Engineer: A leucine on one of the target's helices lies beneath a cluster of greasy side chains from our nanobody's CDR3. The target is a DUF2087 domain-containing protein from Unaquatrovirus, and each chain is numbered sequentially, without an antibody scheme.

Target: MYQNKIYRVTFLIKQLLEFRVIKKSDWEVFDMSPEMDNKTIMRDIAEIKRLMKDIYGYELVYNRNENHYELR

Starting nanobody: QVQLQESGGGLVQAGGSLRLSCAASGRTEGLNIMGWFRQAPGKEREFVAAVILFDGSTYYADSVKGRFTISRDNAKNTVFLQMNSLKPEDTAVYYCAGLSIRADSDGIRITFYWGKGTQVTVSS

Co-folded model of the target and the binder:
């Protein structure tokens, strides 16, 4: 549903504003299988990455050692 | 399209207070987050405070926690920034910001709106 997409992306932005990281488990709060919706995760990350760079000048990057996305 | 109009800026002595307002008008149905950024001369624009409109959650930069409070008036699509215990370091142009999130069959689109800014000057 479009409403669920809006709530999902808003939650991810809240996670970044508060903790400066987002984890794969943050997507699991919503009725979506991570295995079936990798495209959705990639789309969300792309939009949030653009937002963080355009608004605040931070880069959103994947940290392999911590297995999460973080602001640098 | 969304228009953001700030008000309440001015000159104040250190230790003083100011209250900023930002009114959103136009097609505001899609606004999801509203907040404040600031830019001092020669510096990058930085995050100050935000409120999530659907649940009222608030977030603050570490430099303003405990001194600034963001709030809102849902009936008027207006957010406020109460700025207490002001320091010369708070001197900046303060920008209201609005974030609209749209979902369609192809994904999520985020549109960001900026106000024109209001000057806050804190003298020692």
């Amino acid at each position: 549903m479009y409403q669920n997409k809006i709530y999902r992306v808003t939650f991810l932005i809240k996670q970044l504003l508060e903790f400066r990281v987002i984890k794969k488990s943050d997507w699991e709060v919503f009725d979506m299988s991570p295995e079936m919706d990798n495209k959705t995760i990639m789309r969300d990350i792309a939009e949030i990455k653009r937002l963080m760079k355009d608004i605040y000048g931070y880069e959103l990057v994947y940290n392999r050692n911590e297995n999460h996305y973080e602001l640098r | 399209q969304v228009q953001l109009q700030e008000s309440g800026g001015g000159l104040v002595q250190a230790g003083g207070s100011l209250r900023l307002s930002c009114a959103a008008s136009g097609r505001t149905e899609g606004l999801n987050i509203m907040g404040w950024f600031r830019q001092a001369p020669g510096k990058e624009r930085e995050f100050v405070a935000a409120v999530i409109l659907f649940d009222g959650s608030t977030y603050y930069a570490d430099s303003v926690k405990g001194r600034f409070t963001i709030s809102r008036d849902n009936a008027k699509n207006t957010v406020f920034l109460q700025m207490n215990s002001l320091k010369p370091e708070d001197t900046a142009v303060y920008y209201c910001a609005g974030l609209s999130i749209r979902a369609d069959s192809d994904g999520i689109r985020i549109t960001f709106y900026w106000g024109k800014g209001t000057q806050v000057t804190v003298s020692s």

What are the comparisons based on?

Analyst: Every structure and binding outcome here is computed, not measured. Each mutant of the binder is built on the best design so far and compared with it.

Engineer: What does Y59I, in CDR2, do?

Analyst: It is predicted to improve binding. Tyr59 lies against target Lys14 and Glu18, and isoleucine keeps both while also reaching Leu17. Its branched hydrocarbon probably suits that leucine and the greasy stems of the charged residues. This becomes the best design so far.

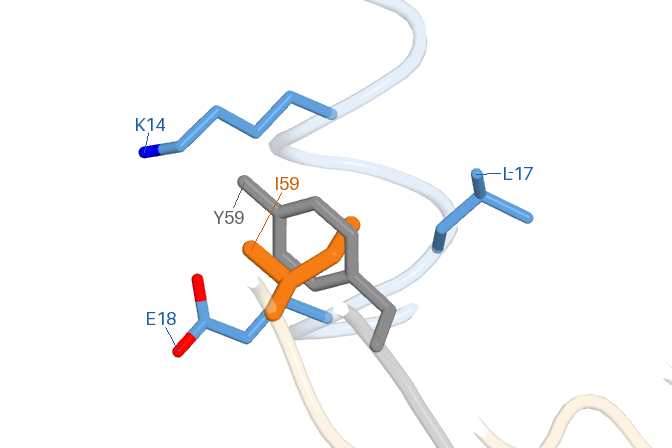
Y59I beside target Lys14, Leu17 and Glu18, with the old side chain gray, the new one orange and the target's residues blue. Each close-up shows one of several predicted models, with close polar atoms joined by dashes; the discussion ignores those that don't recur across predictions.

Engineer: What about I108H with I110Q, both in CDR3?

Analyst: The pair is predicted to impair binding severely. Ile108 rests on target Lys5, Val9 and Glu47, while Ile110 covers Val9, Glu47, Ile48 and Leu51. The mutant has no reliable placement. Polar groups may fit this largely oily surface poorly, though the two effects cannot be separated.

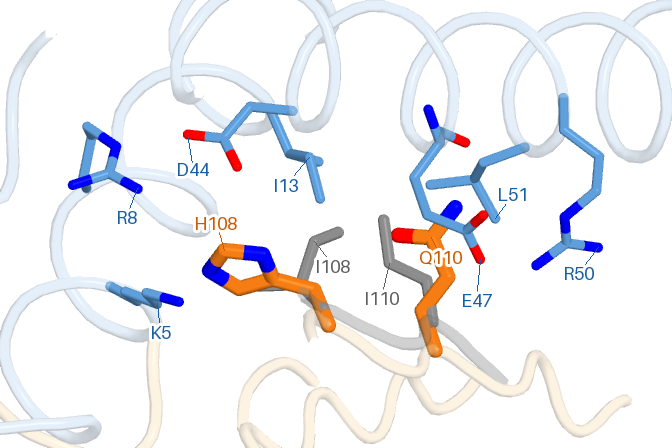
I108H and I110Q, overlaid on the earlier pose, near target Lys5, Glu47, Arg50 and Leu51.

Engineer: And S105D with I110R, in the same loop?

Analyst: Again, a large predicted impairment, with no trustworthy pose. Ser105 hydrogen-bonds to target Tyr2 through backbone, which aspartate could in principle preserve. Arginine brings charge to the greasy patch under Ile110, close to target Arg50. That seems the likelier problem, but neither swap is isolated.

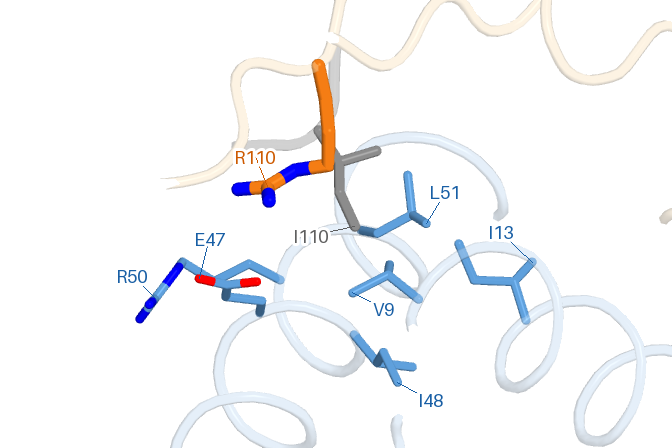
I110R among target Val9, Glu47, Ile48, Arg50 and Leu51.

Engineer: How do the CDR3 swaps I101N and F112H fare?

Analyst: They are predicted to impair binding heavily. Ile101 sits on target Ile6, Val9 and Thr10, and Phe112 on Leu51 and Ile55. No convincing complex emerges, plausibly because both swaps put polar groups where hydrocarbon was buried.

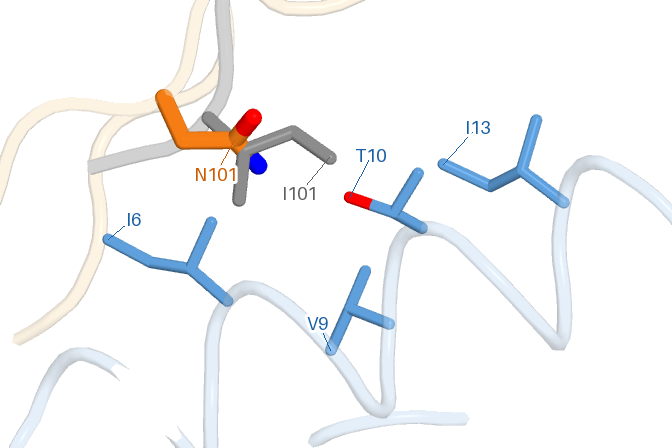
I101N, overlaid on the earlier pose, beside target Ile6, Val9, Thr10 and Ile13.

Engineer: Back in CDR2, what happens with I59N?

Analyst: Predicted binding is impaired. Asparagine still meets target Lys14 and Glu18 and adds a hydrogen bond to the Lys14 backbone, but it loses Leu17. Apparently the bond does not make up for the nonpolar packing, so Ile59 stays.

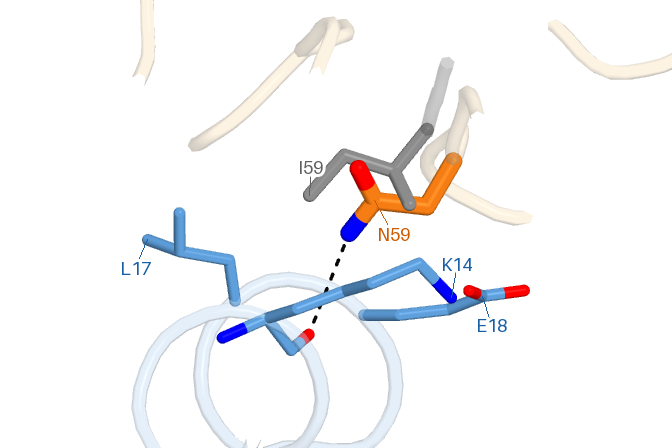
I59N beside target Lys14, Leu17 and Glu18.

Engineer: Does S100A in CDR3 matter?

Analyst: Binding is predicted to stay about the same. Neither serine nor alanine holds a steady contact with the target. Framework Trp114 picks up target Ile55, to no clear benefit, and the swap is not kept.

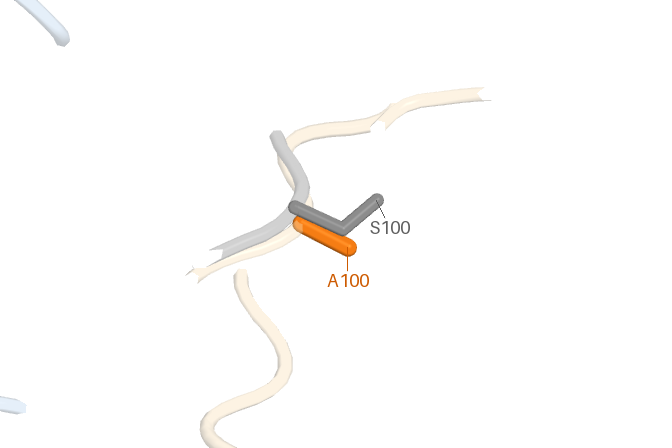
S100A, with no target residue close enough to be drawn.

Engineer: What about I52V in CDR2 with F112Y in CDR3?

Analyst: They leave predicted binding essentially unchanged. Valine touches target Thr10 and Lys14, as isoleucine does. Tyrosine keeps Leu51 and Ile55 and adds packing and a hydrogen bond with Asp54. Binder Phe47, Ser57 and Trp114 gain contacts too. Both swaps may be tolerated, or their effects may cancel. Neither carries forward.

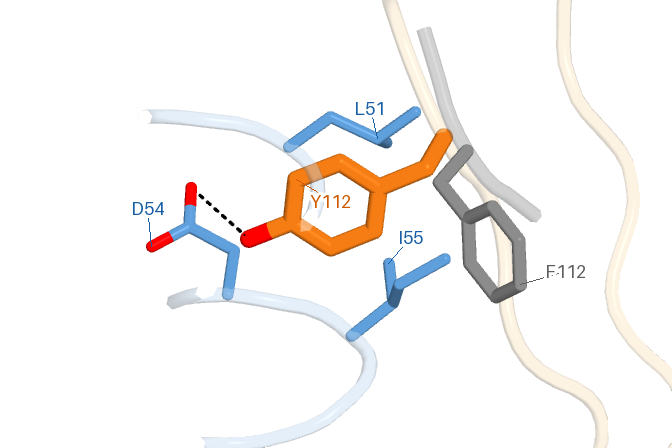
F112Y beside target Leu51, Asp54 and Ile55.

Engineer: And N32L in CDR1 together with I59Y in CDR2?

Analyst: That mutant is predicted to impair binding greatly, and its position on the target is uncertain. Asn32 only grazes target Ile6 and Thr10, while Ile59 packs against Lys14, Leu17 and Glu18. Restoring tyrosine makes this the starting design plus N32L. Since the start does dock, with Asn32 hydrogen-bonded to Thr10, suspicion falls on leucine, which cannot make that side-chain bond.

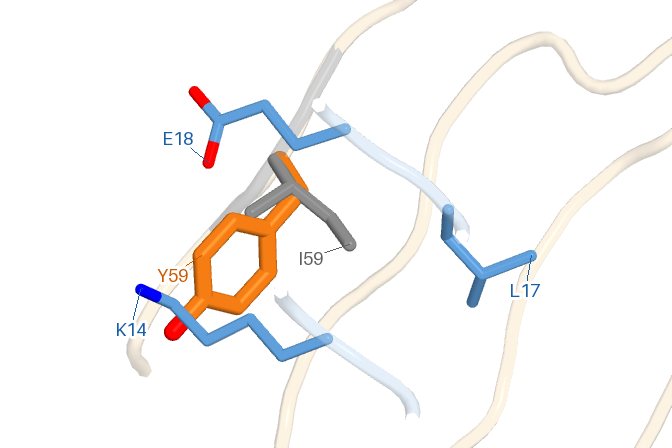
I59Y, overlaid on the earlier pose, beside target Lys14, Leu17 and Glu18.

Engineer: What comes of G107E with I108L, in CDR3?

Analyst: The prediction is for impaired binding. Glutamate merely brushes target Lys5, as glycine does, and leucine retains isoleucine's partners, Lys5, Val9 and Glu47. However, binder Ile110 loses its backbone hydrogen bond to target Arg50. The loop may shift a little, and either swap could be responsible.

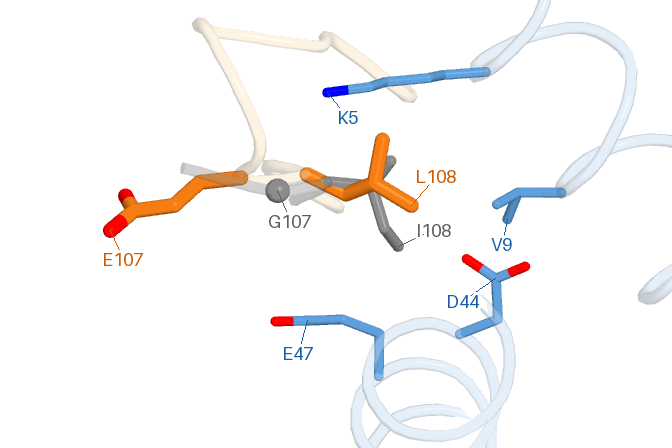
G107E and I108L near target Lys5, Val9, Asp44 and Glu47.

Engineer: How about I101N with A103W, also in CDR3?

Analyst: These are predicted to impair binding sharply, leaving no dependable pose. Asparagine replaces the hydrocarbon lying on target Ile6, Val9 and Thr10. Ala103 nestles against Tyr2, Lys5 and Ile6, where tryptophan may be too bulky. Either could be enough.

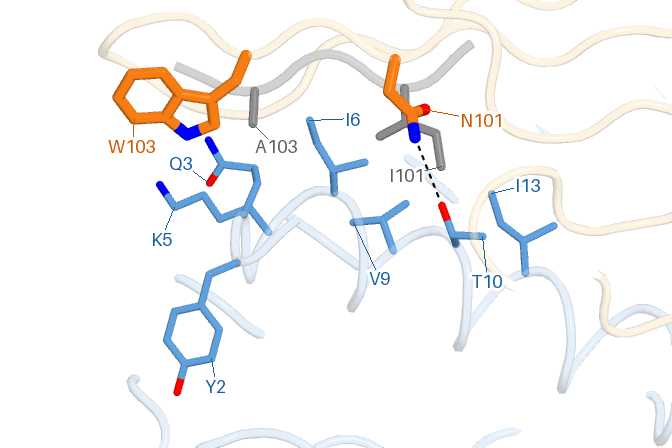
I101N and A103W near target Tyr2, Lys5, Ile6, Val9 and Thr10.

Engineer: What does F112L do by itself in CDR3?

Analyst: This swap is predicted to improve binding. Leucine holds on to phenylalanine's partners, target Leu51 and Ile55, and also meets Asp54. Framework Phe37 gains target Leu17, and Trp114 gains Ile55. The tyrosine mutant also reaches Asp54 and brings in Trp114 without benefit, so a better fit of the smaller, nonpolar side chain is the likelier reason. The best design so far now carries Y59I and F112L.

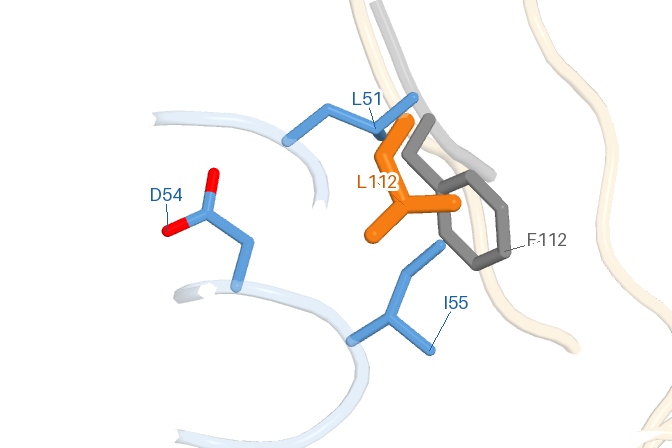
F112L beside target Leu51, Asp54 and Ile55.

Engineer: What about the CDR3 pair I101N and R109K?

Analyst: A large impairment is predicted, and the binder finds no settled position. Arg109 hardly touches target Glu47, and lysine preserves its charge, whereas Ile101 packs on Ile6, Val9 and Thr10. Every mutant with Asn101 fares this way, suggesting a need for hydrocarbon there, though I101N never appears alone.

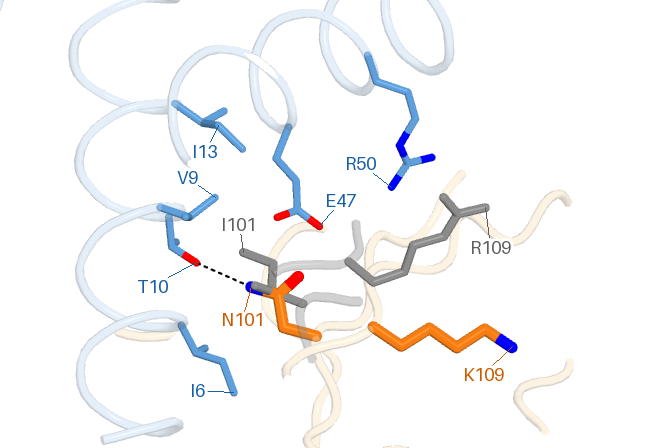
I101N and R109K near target Ile6, Val9, Thr10, Glu47 and Arg50.

Engineer: And I108L with I110Q, in that loop?

Analyst: Predicted binding is badly impaired, with no credible pose. Ile108 contacts target Lys5, Val9 and Glu47, and Ile110 contacts Glu47, Ile48 and Leu51. The earlier Leu108 mutant still docks, while those with glutamine or arginine at 110 do not, which points toward polarity at 110 as the main trouble.

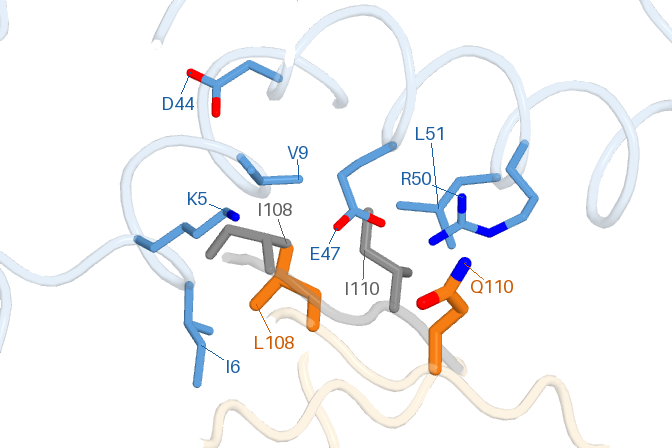
I108L and I110Q near target Lys5, Val9, Glu47, Arg50 and Leu51.

Engineer: What is the effect of G107D alone, in CDR3?

Analyst: Little or no change in binding is predicted. Glycine has no steady target contact here, and aspartate only skims target Lys5, probably too loosely for the opposite charges to count. Binder Ser105 gains a backbone hydrogen bond to Lys5, but the mutant is not adopted.

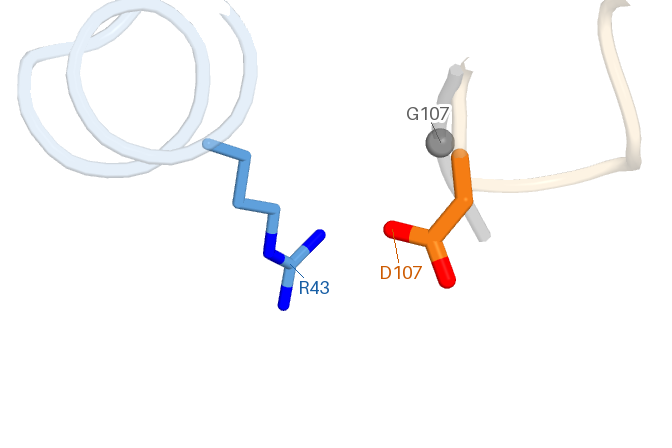
G107D near target Arg43.

Engineer: And its neighbor, D106E?

Analyst: Predicted binding holds roughly level. Aspartate makes no lasting contact, and the longer glutamate just grazes target Arg43. The position seems peripheral, and Asp106 remains.

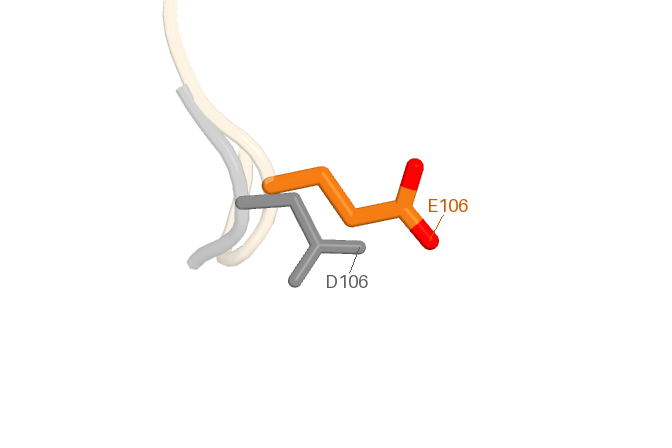
D106E, with no target residue close enough to be drawn.

Engineer: What happens with L99I and G107D together, both in CDR3?

Analyst: The combination is predicted to improve binding. Isoleucine packs against target Ile13 and Leu51, just as leucine does, and Asp107 lightly touches Lys5 and Arg43 where glycine has no steady contact. Since G107D alone is neutral, L99I probably contributes, alone or in concert with it. The contacts do not explain the gain, though different branching could fit more snugly. Both swaps join the best design so far.

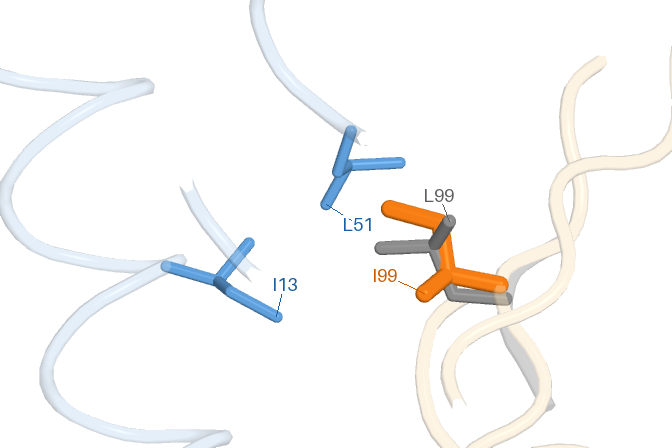
L99I beside target Ile13 and Leu51.

Engineer: How does D106E behave on this background?

Analyst: It makes no appreciable difference to predicted binding. Asp106 brushes target Lys5 and Arg43, while Glu106 forms a backbone hydrogen bond with Lys5, and binder Ile110 regains its backbone bond to Arg50. Those bonds bring no evident advantage, so the swap is dropped.

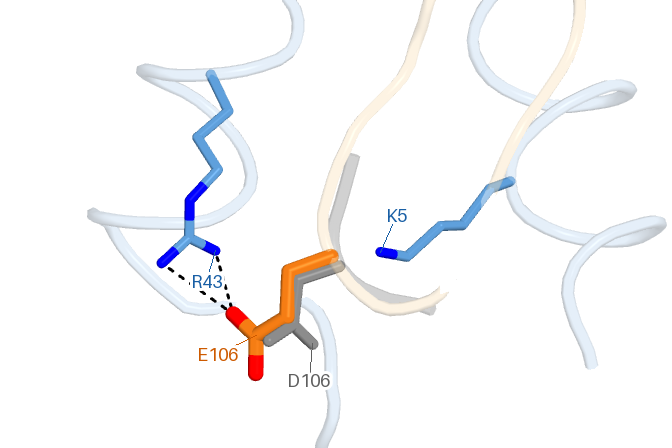
D106E near target Lys5 and Arg43.

Engineer: Which design comes out best overall?

Analyst: The one carrying Y59I, L99I, G107D and F112L. It is predicted to improve binding greatly over the start, though its modelled interface is only moderately confident.

Final nanobody: QVQLQESGGGLVQAGGSLRLSCAASGRTEGLNIMGWFRQAPGKEREFVAAVILFDGSTIYADSVKGRFTISRDNAKNTVFLQMNSLKPEDTAVYYCAGISIRADSDDIRITLYWGKGTQVTVSS

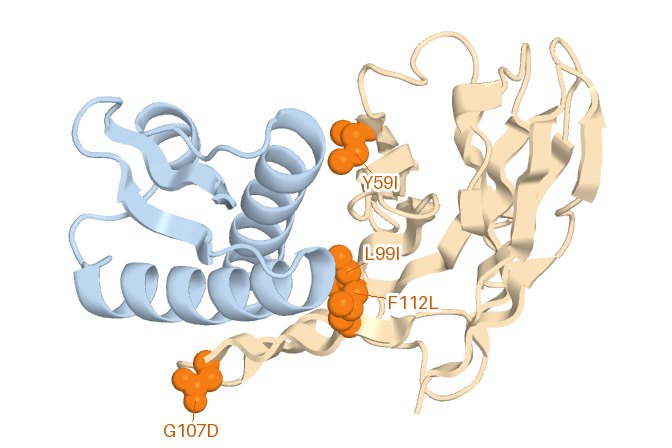
The whole final complex, with the target pale blue, the binder pale orange and the side chains that differ from the start as orange spheres.

Engineer: So what does this target want from a binder?

Analyst: The predictions favor branched, nonpolar side chains laid across its helices. In CDR3, that means Ile99 on target Ile13 and Leu51, Ile101 on Ile6, Val9, Thr10 and Ile13, Ile108 on Lys5 and Val9, Ile110 on Val9, Ile48 and Leu51, and Leu112 on Leu51 and Ile55. In CDR2, they favor Ile59 reaching target Leu17. Framework Phe37, Phe47 and Trp114 extend the greasy surface, while polar contacts, such as binder Lys65 pairing with target Glu18, sit around the rim.

The binder's positions 100, 106 and 107 tolerate some modest swaps, and extra hydrogen bonds alone bring no clear predicted gain. The predictions argue against asparagine at 59 and, on the evidence of paired swaps, against polar side chains at 101 and 110 or leucine at 32. Histidine at 108 or 112 and bulk at 103 are also suspect, though their individual effects remain unresolved.